# Mutating a nanobody against a PEGA domain-containing protein

Target, a PEGA domain-containing protein from Gammaproteobacteria: MPIYAIVEDDGTISRVHSTPDLYVEASPDVTDATHYYDRDSREIREKLPAEVSASVDGLTITLVGVPVGALVDIRGHRQQAESDTLTVEVDAPGQYDIRVHGVPRYLDAALTVEV

Starting nanobody (both chains are numbered sequentially): QVQLVESGGGLVQAGDSLRLSCAASGRTFSLGAMAWFRQAPGKEREFVAAINWNSDFTYYADSVRGRFTISKDNAKNTVNLRMNSLKSEDTAIYYCAALRRRRFYWLDRESSYDYWGQGTQVTVSS

Predicted structure:
Amino acid sequence: MPIYAIVEDDGTISRVHSTPDLYVEASPDVTDATHYYDRDSREIREKLPAEVSASVDGLTITLVGVPVGALVDIRGHRQQAESDTLTVEVDAPGQYDIRVHGVPRYLDAALTVEV
Amino acid sequence: QVQLVESGGGLVQAGDSLRLSCAASGRTFSLGAMAWFRQAPGKEREFVAAINWNSDFTYYADSVRGRFTISKDNAKNTVNLRMNSLKSEDTAIYYCAALRRRRFYWLDRESSYDYWGQGTQVTVSS
Repeated sequence: MPIYAIVEDDGTISRVHSTPDLYVEASPDVTDATHYYDRDSREIREKLPAEVSASVDGLTITLVGVPVGALVDIRGHRQQAESDTLTVEVDAPGQYDIRVHGVPRYLDAALTVEV
Repeated sequence: QVQLVESGGGLVQAGDSLRLSCAASGRTFSLGAMAWFRQAPGKEREFVAAINWNSDFTYYADSVRGRFTISKDNAKNTVNLRMNSLKSEDTAIYYCAALRRRRFYWLDRESSYDYWGQGTQVTVSS
């Protein structure tokens, strides 16, 4: 397994590992918010939209279509989705603002659910 | 119905700040959120920032996070966008948008928004 060193301008070695810093040619439109690097295809690709839907039954919010592994933030609480479905119990009616993020191939998203 | 009128656009230099304002009129008590979108020449209209009308939740596109601030004044039915550290890539027509309150909506998707202003031009020269 090859080892790579990154040498600073003064000759110091700052980092050594089997996977060096990767440089990939990219168009000017590429950003870390809209694109990701797919290591299997070795290409920069556009992020996919998350296709999350929400339903409410009483004080229970059910999210379906959540990217597996995504972080879901609600009212200061963060949960990681272990499947494409996440059920959240809340303690009062009201507006609940939800962030879904943390999976590189998916766009971050914000949605609001009223309970 | 809700009507939206943007103001505050103009020509500025890179590094400058600019403040956009959006005045909402009509049935504003029915709003769930307001947002700014922008469209640069030759590009699709893109999300910039959103604010819930009935809470203090804000959400930003990553390209503007840390530089732009969305705020509201429910009593005056206005939403503002303070744009700091402007770059040439911020040049666009900026649109104010609003959505009706409902059980479920995406804050950052154009399709969620029911009402749109006519837009105000922001041009950032180098």

Every structure and binding outcome here is computed, not measured.

## F57V/L107V

Q: Binder F57, in CDR2, rests on target D97, while binder L107, in CDR3, packs against target A110 and shares a backbone hydrogen bond with it. Does F57V/L107V make a better or worse predicted binder?

A: A worse one, with no reliable bound model. The shorter, branched valines may pack poorly, but their effects cannot be separated.

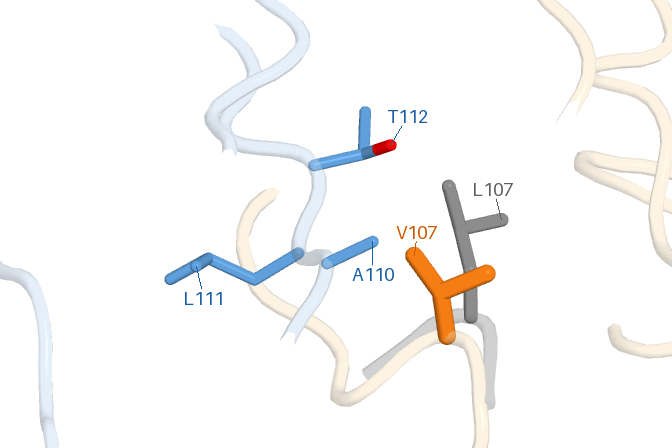
L107V overlaid on the earlier pose near target A110, L111 and T112, with the old side chain gray, the new orange and the target blue. In every panel, a dashed line is a polar contact in that particular model; the discussion ignores those that don't recur across predictions.

## F104V/W106V

Q: In CDR3, F104 covers target S53, A54 and L111, and W106 covers target V52 and A109 through L111. With F104V/W106V, would the modelled binder hold more firmly?

A: No, about as firmly, so the starting sequence remains the working design. V104 touches target A54 and V113, and V106 only L111. New hydrogen bonds from binder S55 and R109 may offset the lost packing.

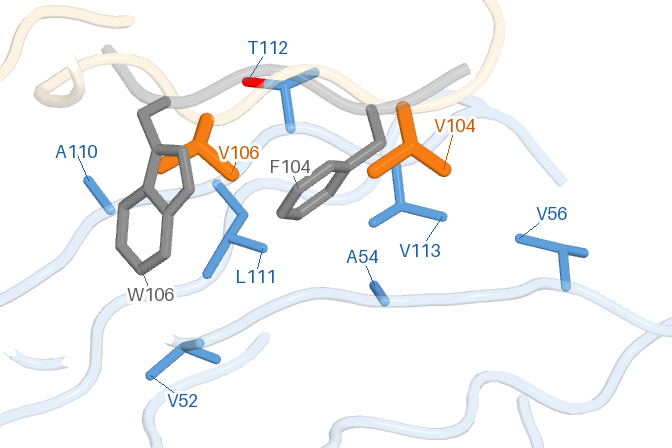
F104V/W106V near target V52, A54, L111 and V113.

## F104S/R109T

Q: Binder F104 lies against target S53, A54 and L111, and CDR3's R109 hydrogen-bonds to the target A50 backbone. Is F104S/R109T a predicted improvement?

A: No, a regression, and the candidate's placement is uncertain. Small polar side chains probably cannot replace the ring's surface or arginine's reach.

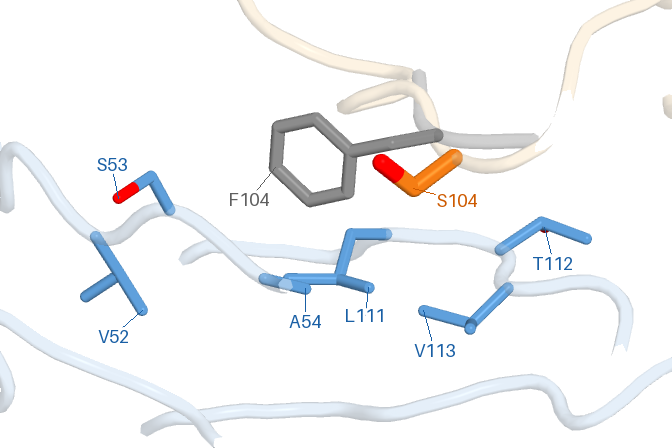
F104S near target S53, A54 and L111.

## Y59K

Q: CDR2's Y59 leans on target R99 and A110. Is Y59K expected to improve, impair or maintain binding?

A: It likely improves binding and joins the working design. K59 keeps the target A110 contact, while binder S55 hydrogen-bonds to target Q95 and the binder T58 backbone to target R99. The gain may come from CDR2 settling differently.

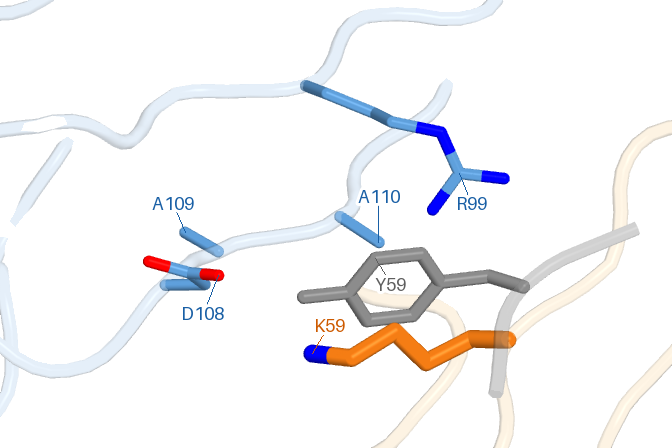
Y59K near target R99 and A110.

## N52S/K59Y

Q: CDR2's N52 hydrogen-bonds to target D97 and T112, and K59 touches target A110. Does N52S/K59Y make a better or worse predicted binder?

A: A worse one. S52 bonds to target Q95 and D97 but misses T112, while Y59 touches target R99, A109 and A110. Losing asparagine's bridge between two strands may hurt, though the candidate also undoes the previous gain.

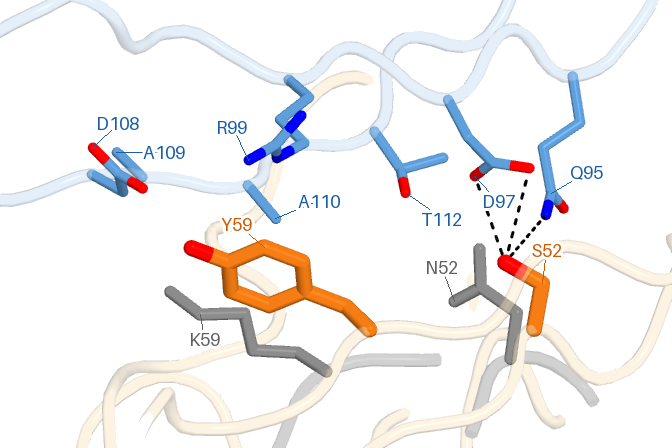
N52S/K59Y near target Q95, D97, R99 and T112.

## W106Y/R109Y

Q: Binder W106 now rests on target V52, while R109 bonds to the target A50 backbone and forms a salt bridge with target E51. With W106Y/R109Y, would the modelled binder hold more firmly?

A: Yes, more firmly, and both mutations are kept. Y106 hydrogen-bonds to the target backbone at A50 and V52 and packs against target A109 and L111. Y109 only grazes target P49 and A50. The Y106 hydroxyl plausibly helps, but neither mutation is tested alone.

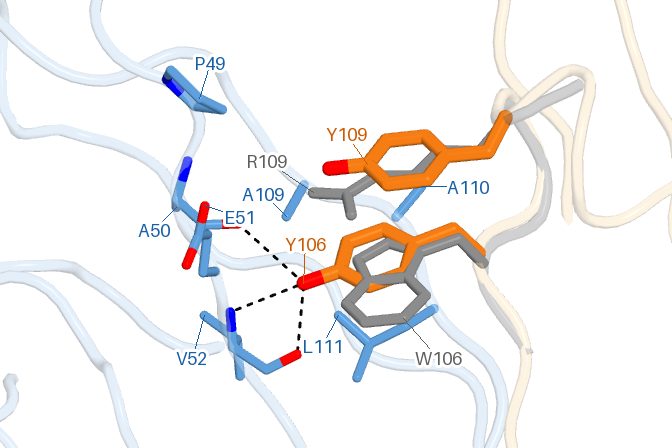
W106Y/R109Y near target A50, V52 and L111.

## F104Y/D108N

Q: Binder F104 covers target S53, A54, L111 and V113, while CDR3's D108 scarcely reaches target A110. Is F104Y/D108N a predicted improvement?

A: Yes, an improvement, and both carry forward. Y104 keeps the same partners. Binder N108 hydrogen-bonds to the target backbone at D108 and A110 and packs against target A109 and A110. Unlike aspartate, its neutral amide can donate hydrogen bonds, which probably suits this site.

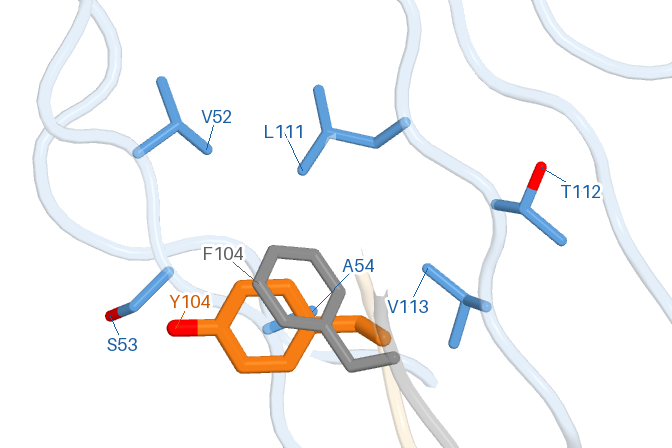
F104Y near target S53, A54, L111 and V113.

## K59Y/R102K

Q: Binder K59 touches target A110 and now sits near the positive target R99, while CDR3's R102 brushes target E114. Is K59Y/R102K expected to improve, impair or maintain binding?

A: It likely improves binding, and both enter the working design. Y59 packs against target R99 and A110, while K102 remains peripheral. Relief of charge repulsion may help. However, lysine beat tyrosine at 59 earlier, so the surrounding sequence or R102K may matter.

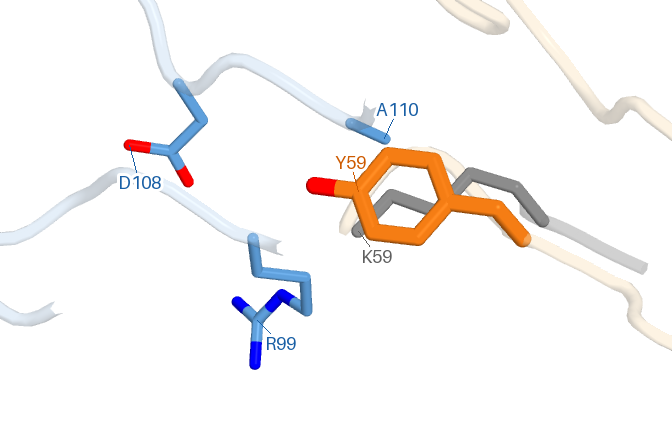
K59Y near target R99 and A110.

## N108D

Q: Binder N108 bonds to the target backbone at D108 and A110. Does N108D make a better or worse predicted binder?

A: A far worse one, without a dependable pose. This single reversal shows that asparagine matters here. Aspartate lacks its hydrogen-bond donor and may be repelled by target D108.

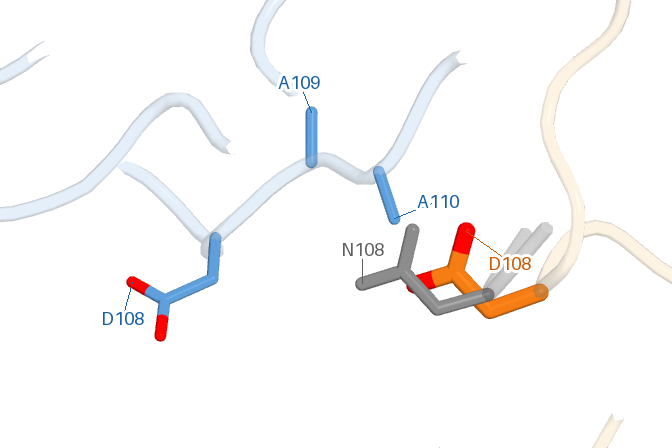
Binder N108D near target D108, A109 and A110.

## R101H/Y106F

Q: CDR3's R101 forms a salt bridge with target E114, and Y106 bonds to the target V52 backbone. With R101H/Y106F, would the modelled binder hold more firmly?

A: No, far less firmly. H101 makes only a hydrogen bond to target E114. F106 keeps its packing on target V52, A109 and L111 but loses the bond to the backbone. Either polar loss could explain the drop.

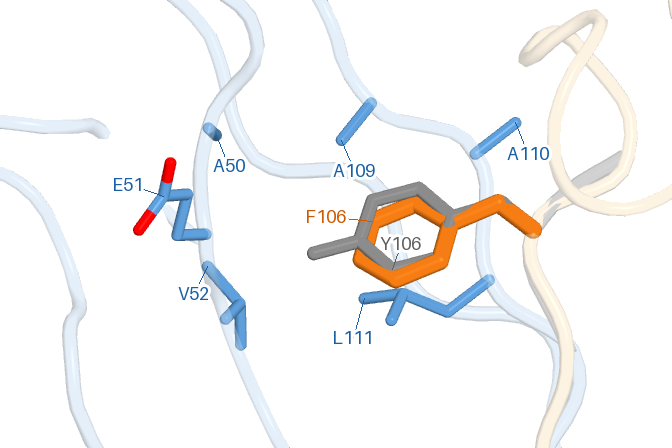
Y106F near target V52, A109 and L111.

## Y59F/R103H

Q: Binder Y59 rests on target R99 and A110. CDR3's R103 touches target V56 and E114 and bonds to the latter's backbone. Is Y59F/R103H a predicted improvement?

A: No, a regression. F59 keeps the same partners. H103 retains the backbone pairing with target E114 but loses the side-chain bond and packing there, suggesting that arginine's reach is useful.

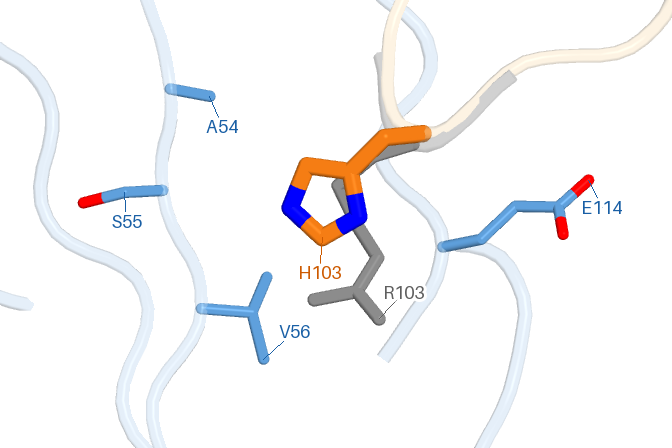
R103H near target V56 and E114.

## L107F/Y109V

Q: Binder L107 pairs with the target A110 backbone. Binder Y109 now covers target P49, A50, L107 and A109 and bonds to the A50 backbone. Is L107F/Y109V expected to improve, impair or maintain binding?

A: It likely impairs binding severely, and no convincing complex emerges. Phenylalanine may crowd the backbone pairing, or valine may leave the target loops uncovered.

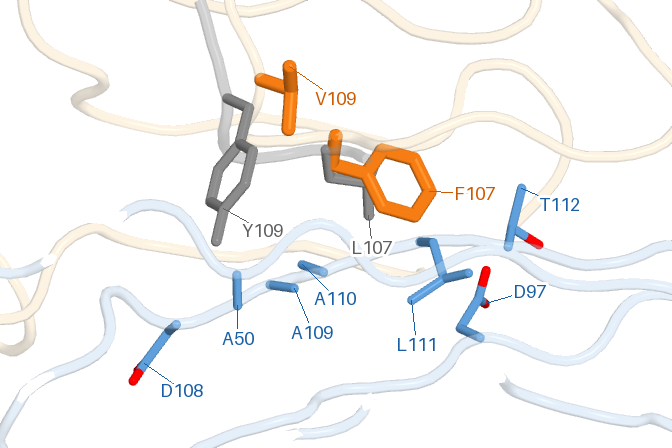
L107F/Y109V near target A50, A109 and A110.

## S55T

Q: CDR2's S55 hydrogen-bonds to target Q95. Does S55T make a better or worse predicted binder?

A: A worse one. T55 only skims target Q95, and binder N52 loses its bond to target D97. The extra methyl group may disturb this small polar network.

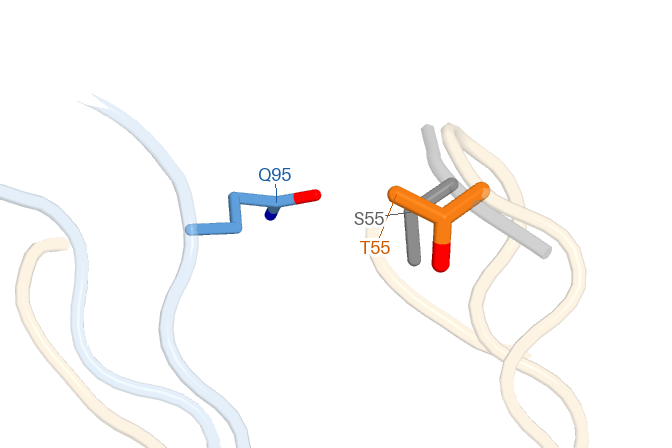
S55T near target Q95.

## N52Q/Y104D

Q: Binder N52 bridges target D97 and T112, and Y104 covers target S53, A54, L111 and V113. With N52Q/Y104D, would the modelled binder hold more firmly?

A: No, far less firmly, and it cannot be placed reliably. Aspartate would bring charge to a largely nonpolar patch, and glutamine may be too long for the bridge.

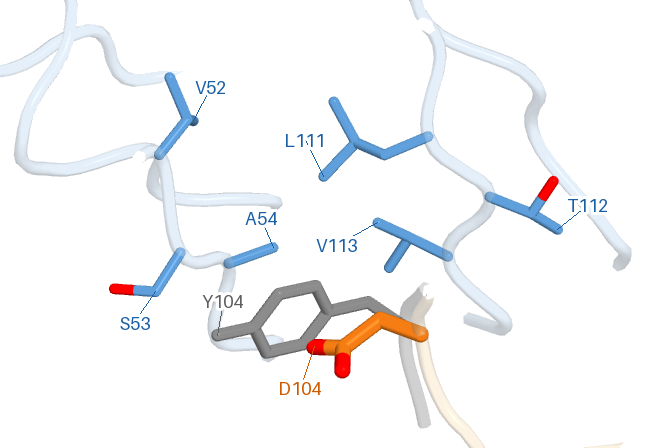
Y104D near target A54, L111 and V113.

## Y104V

Q: Binder Y104 spans two target strands, touching S53 and A54 on one and L111 and V113 on the other. Is Y104V a predicted improvement?

A: No, a large regression. V104 reaches only target A54 and V113, so lost coverage is the likely cause. Valine was tolerated alongside W106V in the starting design, perhaps because that candidate gained hydrogen bonds elsewhere.

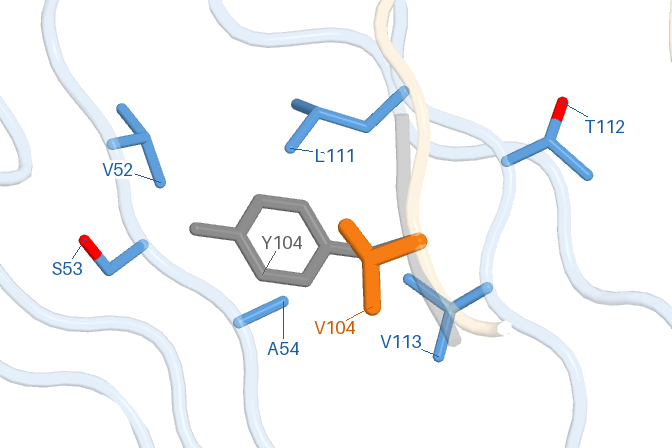
Y104V near target S53, A54, L111 and V113.

## Y59L/Y109F

Q: Binder Y59 meets target R99 and A110, while Y109 spans two target loops and bonds to the target A50 backbone. Is Y59L/Y109F expected to improve, impair or maintain binding?

A: It likely impairs binding. L59 loses target R99, and F109 keeps target L107 and A109 but loses P49 and A50. The missing ring at 59, the missing hydroxyl at 109, or both may be responsible.

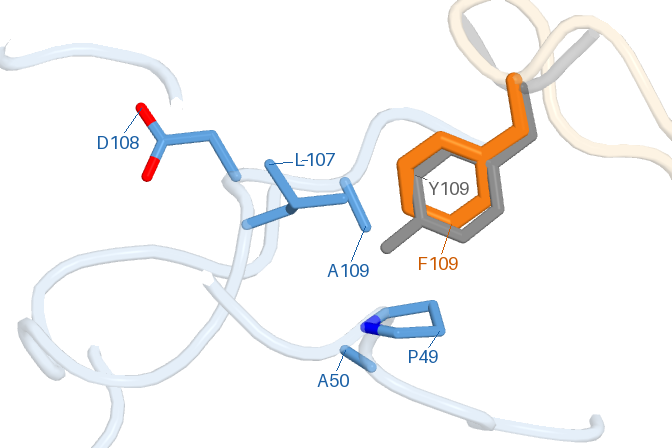
Y109F near target P49, A50, L107 and A109.

## R102K/F104Y/W106Y/D108N/R109Y

The best design overall carries these mutations, with position 59 back at tyrosine. It is predicted to bind far better than the start, and its interface is modelled with confidence.

Final sequence: QVQLVESGGGLVQAGDSLRLSCAASGRTFSLGAMAWFRQAPGKEREFVAAINWNSDFTYYADSVRGRFTISKDNAKNTVNLRMNSLKSEDTAIYYCAALRRKRYYYLNYESSYDYWGQGTQVTVSS

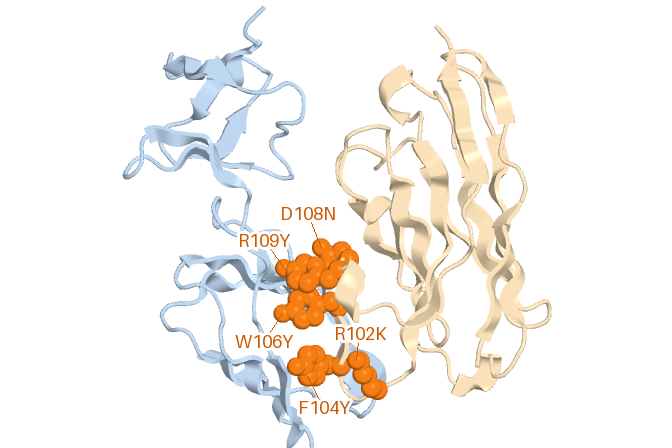
The final complex, with the target pale blue, the binder pale orange and the changed side chains as orange spheres.

## What this target wants

The predictions favor a CDR3 whose backbone at 103, 105 and 107 pairs with the target strand at E114, T112 and A110. Along it, they favor arginines at binder 101 and 103 beside target E114, and an aromatic ring at 104 over target A54 and L111. Tyrosines at binder 106 and 109 and asparagine at 108 combine packing with hydrogen bonds to the target backbone, though of these only asparagine is tested alone.

In CDR2, the models prefer compact, polar N52 and S55 facing target Q95, D97 and T112. The choice between tyrosine and lysine at 59 appears to depend on context.

The clearest things to avoid in the final design are aspartate at 108, valine at 104 and threonine at 55. Paired mutations also suggest avoiding charge at 104, extra bulk at 107 and removal of the hydroxyls at 106 and 109.